Tuning a nanobody against holo-[acyl-carrier-protein] synthase

Holo-[acyl-carrier-protein] synthase is a bacterial enzyme that activates acyl carrier protein by attaching its phosphopantetheine arm. The site in question combines exposed beta strands with neighbouring helices and loops.

Target sequence: MVLGVGLDLVELERIKKIYQRYGNRFAQKILGTKELAHFQEKKNKIEFLASRFAVKEATVKALGTGFTQGINFKDIETLNTPQGKPYLSLSGEAKIWFQKLGAKHSWLSLTHNTLVAGAVVILEG

Starting nanobody: EVQLVESGGGLVQAGGSLRLSCAASGFISGILRTDWYRQAPGKQRVVVASIFNNGSTDYSNSVKGRFTISRDNAKNTVYLQMNSLKPEDTAVYYCAADVLASPGIAVEYWGQGTQVTVSS

Predicted complex (target, then binder):
């Protein structure tokens, strides 16, 4: 049984403008500690930020919360296995809400082109 | 669920060594990675070392060459060997683990932390 679905699209140009204005302060505000360590080594910083922002938005939509209930952007991290496969790492209030939903299965997909980054999160019971 | 317990912290002179331990219990087969974080007084918590389920490791630049993360699978324990300690390494050290909750999603568990104080 599907408990939640979240989908989000993020324009790369929007992220580029924010990053040009605020630089690393923006990255530090939205990225969790493990994401930030990876971000510092990335060549395409805009693509990285846009994809992570899309996943964070998709996740809170799937949870049904938005960024309310104490859920922080930093609580929702997109990380990679050593093989390069992406996964979500949930902490803080995002973890608590995820566990409260009783999800047994979850799915993450993300993609981008030259204009947008997109993410979908599906939670099943 | 996973429980993490840190130990091995204490007071040490600059130039000295300490080994921290992070013992895991509970559902440990789902651990994807274990991280050591530290939080100095008045500072944000930062990751200093990571070990992944395939055994690969990663370090922050501030500790590279001085700290070594390792794992003993028989004891379900991750270690942080800290050599050539400096007063700037003074912090509460935390271990944390990402544990699979479902395909593609992990939840993070934390220990309570252990204090490391490096005197000059």
């Amino acid at each position: 049984m599907v408990l939640g679905v979240g989908l989000d699209l993020v324009e790369l140009e929007r992220i580029k403008k924010i990053y040009q204005r605020y630089g690393n302060r923006f990255a530090q505000k939205i990225l969790g500690t493990k994401e930030l360590a990876h971000f510092q080594e990335k060549k395409n910083k805009i693509e990285f930020l846009a994809s992570r922002f899309a996943v964070k938005e998709a996740t809170v939509k799937a949870l049904g919360t938005g960024f309310t209930q104490g859920i922080n952007f930093k609580d929702i991290e997109t990380l990679n296995t050593p093989q390069g496969k992406p996964y979500l790492s949930l902490s803080g209030e995002a973890k608590i809400w995820f566990q409260k939903l009783g999800a047994k299965h979850s799915w993450l997909s993300l993609t981008h082109n030259t204009l947008v980054a997109g993410a979908v999160v599906i939670l099943e019971g | 669920e996973v429980q993490l317990v840190e130990s091995g912290g204490g007071l040490v002179q600059a130039g000295g060594s300490l080994r921290l331990s992070c013992a895991a219990s509970g559902f440990i087969s789902g651990i994807l990675r274990t991280d050591w974080y530290r939080q100095a007084p008045g500072k944000q918590r930062v990751v200093v070392a990571s070990i992944f389920n395939n055994g690969s490791t990663d370090y922050s630049n501030s500790v590279k060459g001085r700290f070594t993360i390792s794992r003993d699978n028989a004891k379900n324990t991750v270690y942080l060997q800290m050599n050539s300690l400096k007063p700037e390494d003074t912090a509460v050290y935390y271990c944390a683990a990402d544990v699979l909750a479902s395909p593609g999603i992990a939840v993070e568990y934390w220990g309570q932390g252990t204090q490391v104080t490096v005197s000059s």

All structures and binding outcomes here come from computation, and none has been measured. Residues are numbered sequentially along each chain, not by an antibody scheme.

In the starting model, the binder's CDR3 loop lies along a target strand, with Gly104, Ala106 and Glu108 making backbone hydrogen bonds to target Leu88 and Leu90. Binder Asp98 and Glu108 form salt bridges with target Lys34, while CDR1 touches target Tyr87 and CDR2 meets target Pro82. Each trial mutates the working design, meaning the best one so far.

Trial 1. N54L/I105R/E108R has a large predicted cost for complex formation. Beforehand, binder Asn54 touches target Pro82, binder Ile105 nestles among target Leu88, Leu90, Phe98 and Ser106, and binder Glu108 pairs with target Lys34. The variant has no reliable binding pose and is dropped. A charge in a greasy patch and an arginine beside a lysine are both plausible causes.

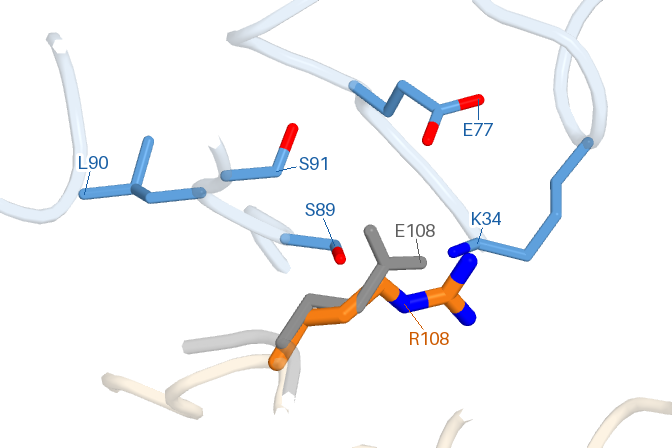
E108R is overlaid on the earlier pose near target Lys34, Glu77 and Ser91, with the old side chain gray, the new one orange and target residues blue. Dashes in these pictures mark polar contacts in a single prediction; the text follows the consensus of the predictions, so the two can differ.

Trial 2. With the working design as the baseline, R33E/E108L sharply lowers predicted affinity. Both original side chains meet target Lys34, binder Arg33 by packing and binder Glu108 through a salt bridge. A glutamate at 33 might seem a good partner for that lysine, but the model cannot place this variant with confidence, and neither mutation can be blamed alone.

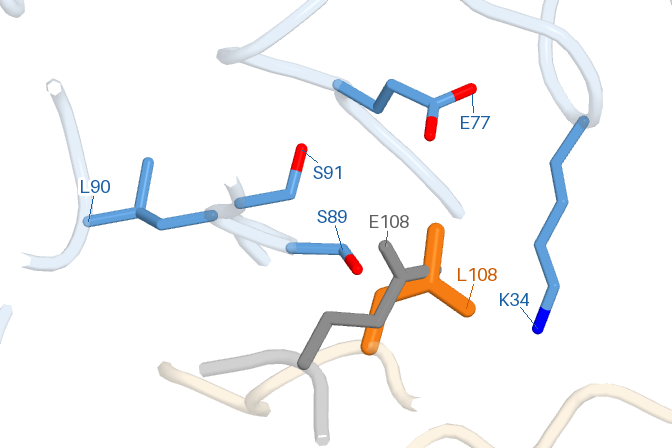
E108L is shown beside target Lys34, Glu77, Leu90 and Ser91.

Trial 3. If L32V/R33L/A106Y is tested, it is expected to come out far behind the working design. Binder Leu32 and Ala106 normally rest against target Tyr87, with binder Arg33 against target Lys34. No dependable complex emerges. Because position 106 also pairs with the target's backbone, a bulky tyrosine there could push the strands apart.

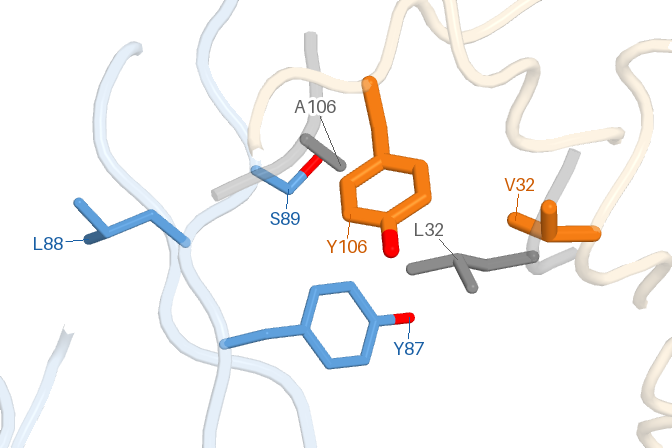
A106Y and L32V appear with target Tyr87, Leu88 and Ser89.

Trial 4. The model says A101V/V107L leaves the interface about as strong as before. Binder Val101 touches target Phe98 just as the alanine does. Binder Leu107 keeps the valine's contacts with target Lys95 and Phe98 and extends to Leu90 and Gln99, while binder Tyr37 loses its hydrogen bond to target Lys34. The larger side chains fit but bring no net gain, so the starting design stays.

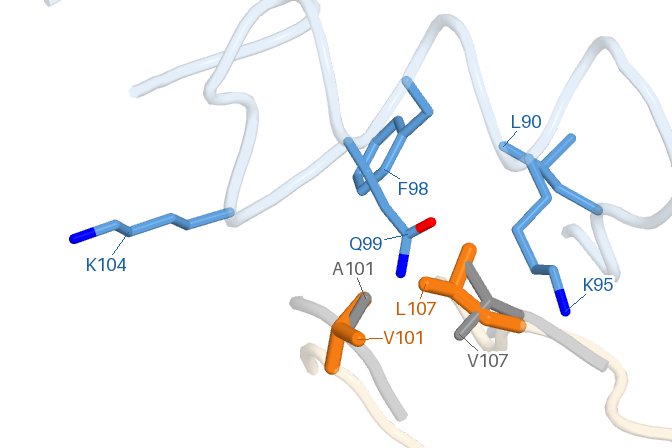
V107L and A101V are drawn with target Leu90, Lys95, Phe98, Gln99 and Lys104.

Trial 5. The R33F/S102K variant is predicted to bind far less avidly than the working design. It replaces the arginine lying against target Lys34, along with a serine that touches target His105 and hydrogen bonds to target Ser106. Its pose is uncertain, but a long lysine seems a poor substitute for such a short polar side chain.

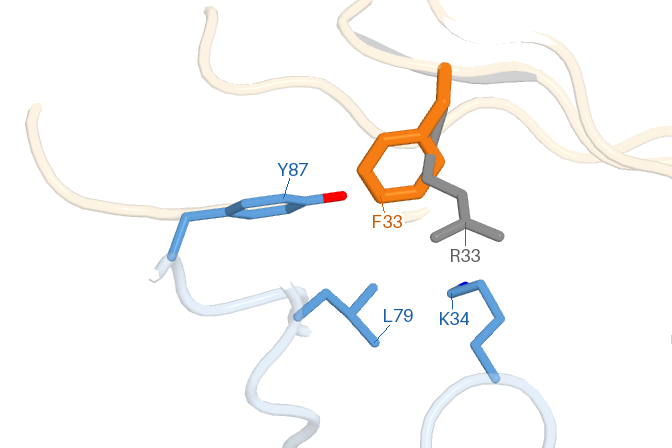
R33F is overlaid on the earlier pose near target Lys34, Leu79 and Tyr87.

Trial 6. For P103G/A106S, the computed consequence is a large loss in binding. Binder Pro103 only grazes target Ser106, whereas binder Ala106 sits against target Tyr87 within the strand pairing. The variant finds no convincing pose. Glycine may loosen a loop that proline holds in shape, or the serine hydroxyl may be unwelcome in a snug spot.

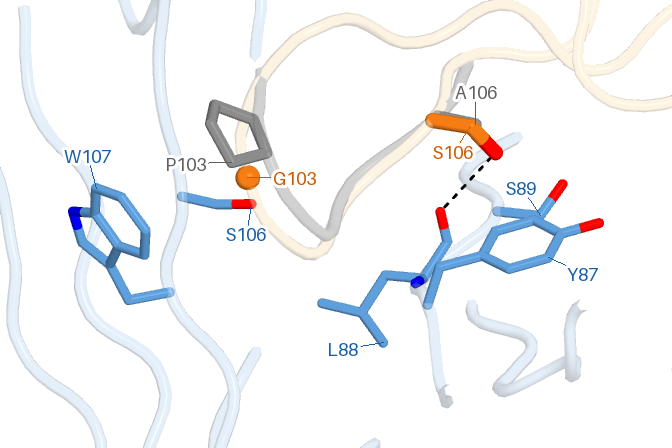
A106S and P103G are shown near target Tyr87, Leu88, Ser89 and Ser106.

Trial 7. Relative to the working design, A106I/V107L greatly lowers modelled affinity. The original alanine contacts target Tyr87 and the valine target Lys95 and Phe98, but the new contacts cannot be read reliably. Since V107L is tolerated in trial 4, suspicion falls on A106I, whose branched side chain may not fit where the backbones meet.

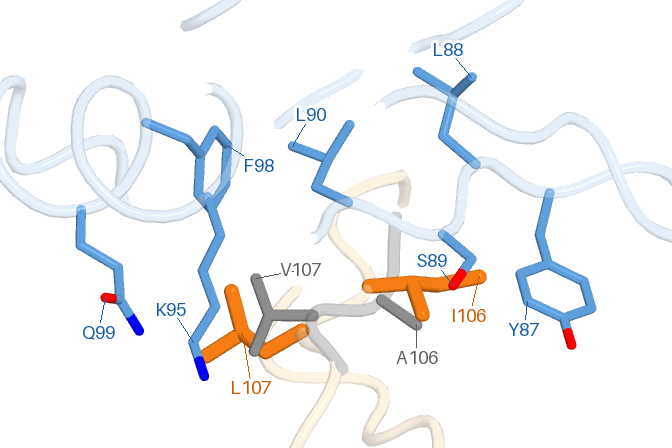
V107L and A106I are overlaid on the earlier pose beside target Tyr87, Leu90, Lys95 and Phe98.

Trial 8. S102W/G104W is expected to finish far behind the working design. Binder Ser102 lies close to target His105 and Ser106, and binder Gly104 bonds to the backbone of target Leu88. With tryptophans in their place, no trustworthy pose is found. This turn probably lacks room for such large rings.

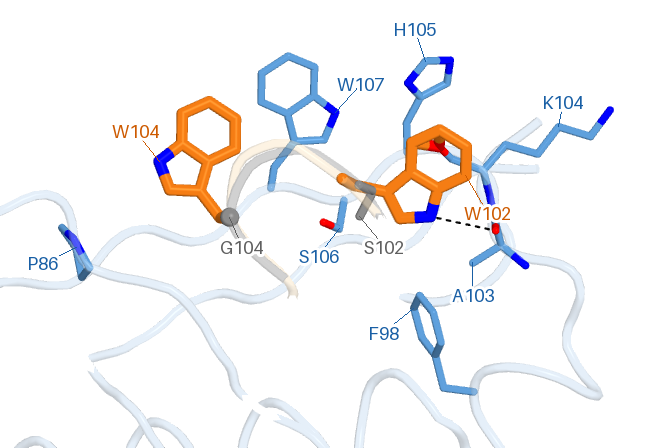
S102W and G104W appear among target Pro86, Phe98, His105 and Ser106.

Trial 9. According to the model, L100W/A101V strengthens the interface. Binder Leu100 has no lasting contact with the target, but Trp100 reaches target Thr81 and Tyr87. Binder Val101 touches target Lys104 as well as Phe98, and binder Ser102 gains a hydrogen bond to that lysine's backbone. The broad indole ring plausibly helps by covering unused surface, although neither mutation is tested alone. This variant becomes the working design.

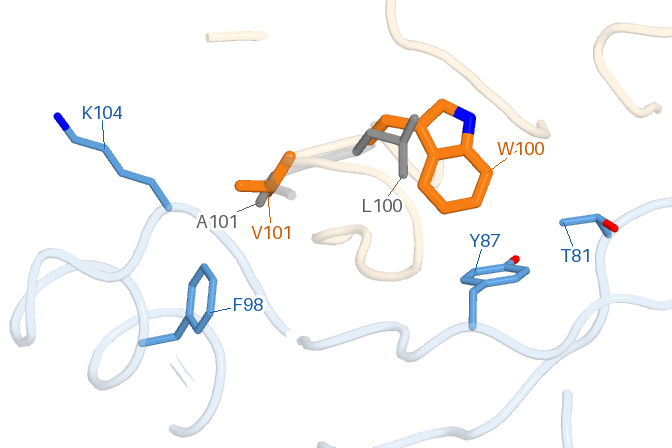
A101V and L100W are drawn with target Thr81, Tyr87, Phe98 and Lys104.

Trial 10. The F52Y/N53S variant is predicted to bind less avidly than the working design. Binder Tyr52 leans on target Pro82 as the phenylalanine does, while binder Ser53 gives up the asparagine's faint contact with it. Binder Tyr37 trades its hydrogen bond to target Lys34 for packing. These small shifts do not clearly explain the decline, and the variant is set aside.

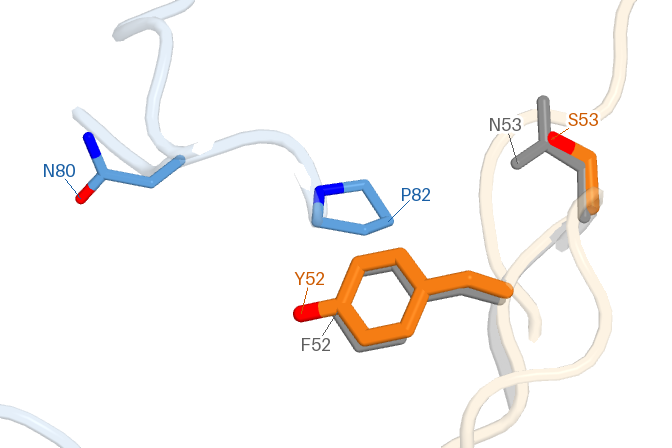
F52Y and N53S are shown beside target Asn80 and Pro82.

Trial 11. L32Y/I105H brings a large predicted loss in complex formation. Binder Leu32 normally touches target Tyr87, and binder Ile105 fills the patch around target Leu88, Leu90 and Phe98. The variant cannot be placed confidently. Histidine, like arginine in trial 1, is more polar than isoleucine, which suggests that the patch needs a hydrophobic partner, though L32Y may contribute.

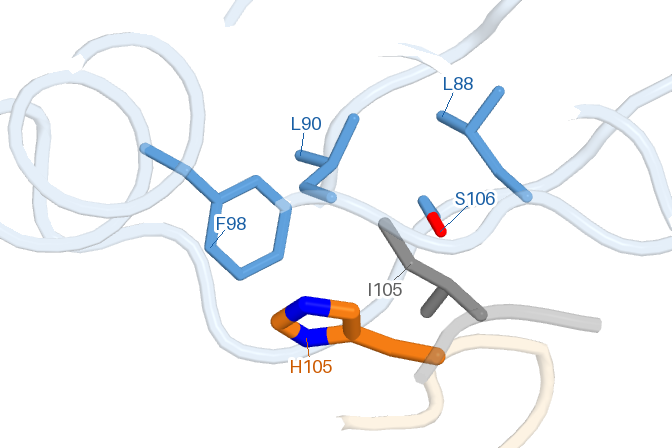
I105H appears with target Leu88, Leu90, Phe98 and Ser106.

Trial 12. Against the working design, N54F/D98F/W100V steeply lowers computed affinity. Binder Asp98 forms a salt bridge with target Lys34 and hydrogen bonds to target Tyr87 and Ser89, none of which a phenylalanine side chain can do. The variant also removes the tryptophan from target Thr81 and Tyr87 and enlarges the residue beside target Pro82. With no reliable pose, the loss of the polar network is only a likely contributor.

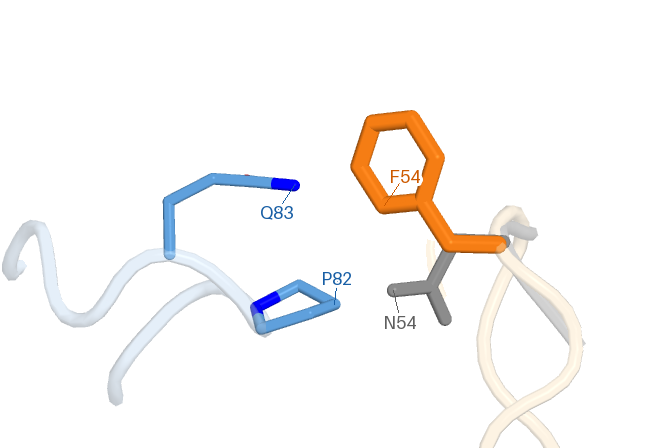
N54F is overlaid on the earlier pose next to target Pro82 and Gln83.

Trial 13. If tested, F52W/W100R is expected to come out about level with the working design. Binder Arg100 loses the tryptophan's hold on target Thr81 and Tyr87, but binder Trp52 spreads from target Pro82 onto Asn80, Thr81 and Tyr87. Binder Tyr37, Asn54 and Ser102 also shed contacts. One reading is that a ring from either loop can cover this surface. The working design is unchanged.

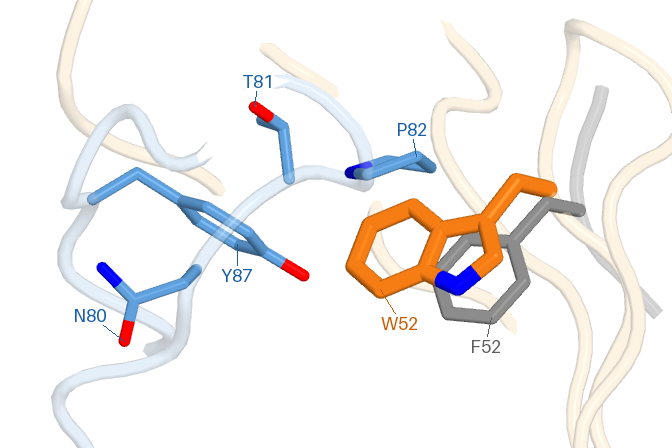
F52W is drawn against target Asn80, Thr81, Pro82 and Tyr87.

Trial 14. The model says R33W/E108D severely weakens the interface. Both binder positions normally contact target Lys34, and the variant has no settled pose. Aspartate keeps the negative charge with a shorter reach, while tryptophan replaces a flexible side chain with a rigid one. Either could matter, though changes to binder Arg33 keep turning up in poor variants.

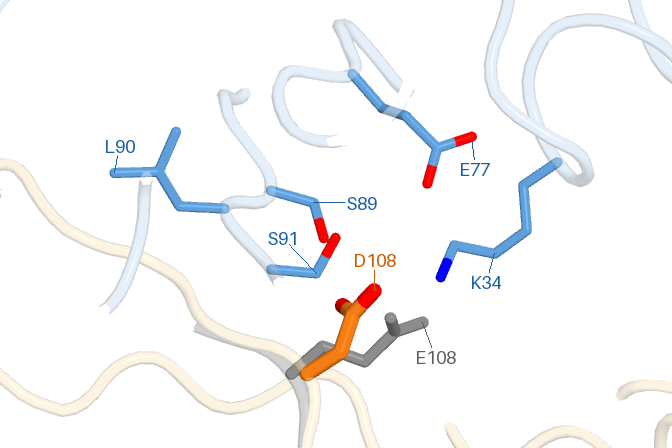
E108D is overlaid on the earlier pose near target Lys34, Glu77 and Ser91.

Trial 15. The D98E/V107L variant is predicted to bind more avidly than the working design. Binder Glu98 keeps the aspartate's bonds to target Lys34, Tyr87 and Ser89 and adds packing against the tyrosine, despite approaching the like charge of target Glu77. Binder Val107 touches only target Lys95 at this stage, whereas leucine also reaches Leu90, Phe98 and Gln99. Binder Asp35 gains a salt bridge to target Lys34. Fuller packing and the new bridge may both help, and both mutations are carried forward.

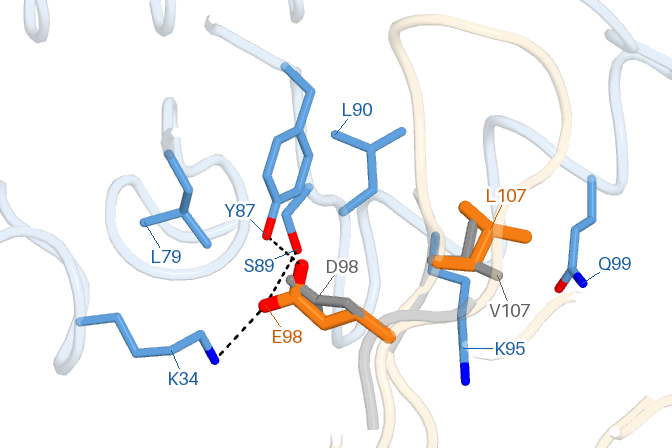
D98E and V107L are shown with target Lys34, Tyr87, Ser89, Leu90, Lys95 and Gln99.

Trial 16. For R33L/S56H, the predicted result is a large loss in binding. Binder Arg33 lies firmly against target Lys34, but leucine merely brushes that residue and target Tyr87. Binder His56 meets target Pro82 more fully than the serine does, while binder Asn54 loses that contact and binder Tyr37 its hydrogen bond to target Lys34. A looser fit around the lysine may be the cause.

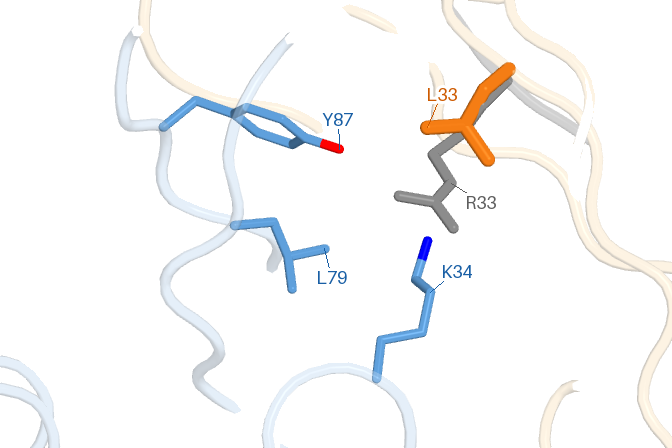
R33L appears beside target Lys34, Leu79 and Tyr87.

Trial 17. Compared with the working design, R33E/W100F/V101L greatly lowers predicted affinity. Binder Glu33 gains a salt bridge to target Lys34, but binder Glu108 and Tyr37 lose their bonds to it, so the new acid may simply displace existing partners. Binder Phe100 keeps target Tyr87 but loses Thr81, and binder Leu101 keeps target Phe98 but loses Lys104. A new salt bridge is no guarantee of a better interface.

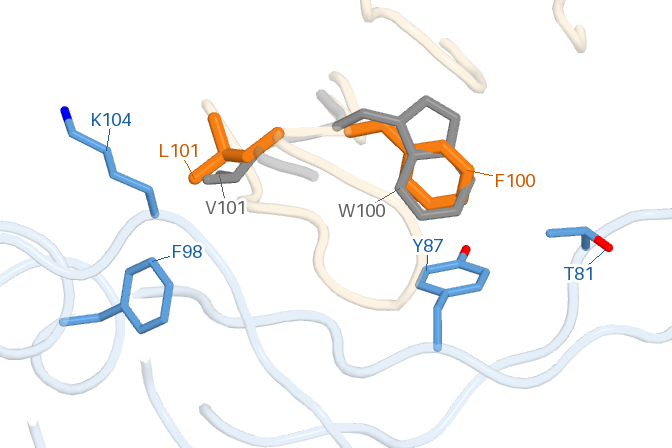
V101L and W100F are drawn with target Thr81, Tyr87, Phe98 and Lys104.

Trial 18. L32F/E98D/E108L is expected to come out ahead of the working design. Binder Phe32 extends the leucine's contact with target Tyr87 to Thr81 and Pro82, as binder Trp100 lets go of target Thr81. The restored binder Asp98 keeps its polar bonds. Binder Leu108 gives up the salt bridge to target Lys34 but retains the backbone bonds and the packing against target Ser91. Binder Arg33 now hydrogen bonds to target Tyr87 and sits near the like-charged lysine, against which binder Tyr37 packs instead. Neither 98 nor 108 now holds an acid close to target Glu77, so reduced repulsion and wider aromatic packing may explain the gain. The mutations are kept.

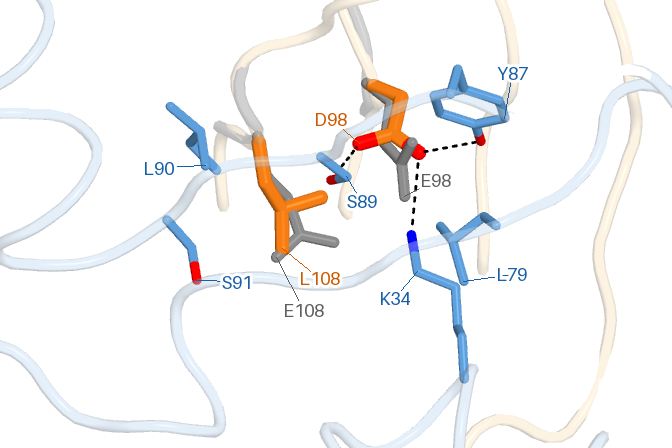
E108L and E98D are shown near target Lys34, Tyr87, Ser89, Leu90 and Ser91.

The design from trial 18 is the best overall, and it is predicted to bind far better than the start, in a confidently modelled pose. Its net mutations are L32F/L100W/A101V/V107L/E108L.

Final sequence: EVQLVESGGGLVQAGGSLRLSCAASGFISGIFRTDWYRQAPGKQRVVVASIFNNGSTDYSNSVKGRFTISRDNAKNTVYLQMNSLKPEDTAVYYCAADVWVSPGIALLYWGQGTQVTVSS

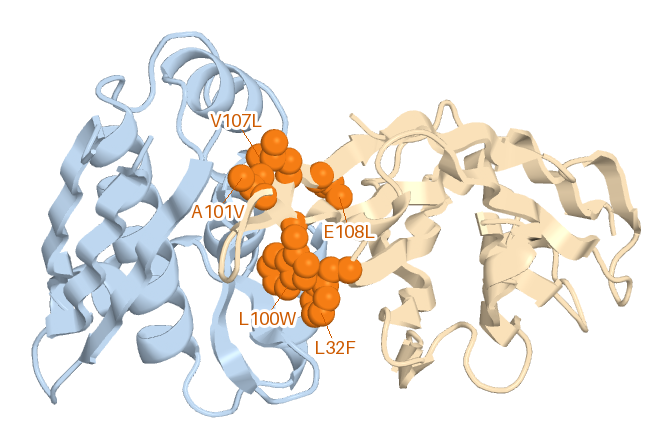
The whole final complex has the target in pale blue, the binder in pale orange and the side chains that differ from the start as orange spheres.

So what does this target want? The predictions favor a CDR3 that pairs with the backbone of target Leu88 and Leu90 through binder positions 104, 106 and 108. They favor keeping binder Ser102, Pro103, Gly104 and Ala106, since every variant that alters them fares badly, albeit always with more than one mutation. Beside that strand, binder Val101, Ile105 and Leu107 supply aliphatic side chains around target Phe98, and polar or charged residues at 105 look best avoided.

On the surface formed by target Thr81, Pro82 and Tyr87, the predictions favor aromatic rings, here binder Phe32, Phe52 and Trp100. Around target Lys34, they favor an acid at binder position 98, supported by binder Asp35 and Tyr37, while position 108 can do without its charge. Binder Arg33 is worth keeping despite its positive neighbour: no trial isolates it, but every variant that replaces it is predicted to bind far worse.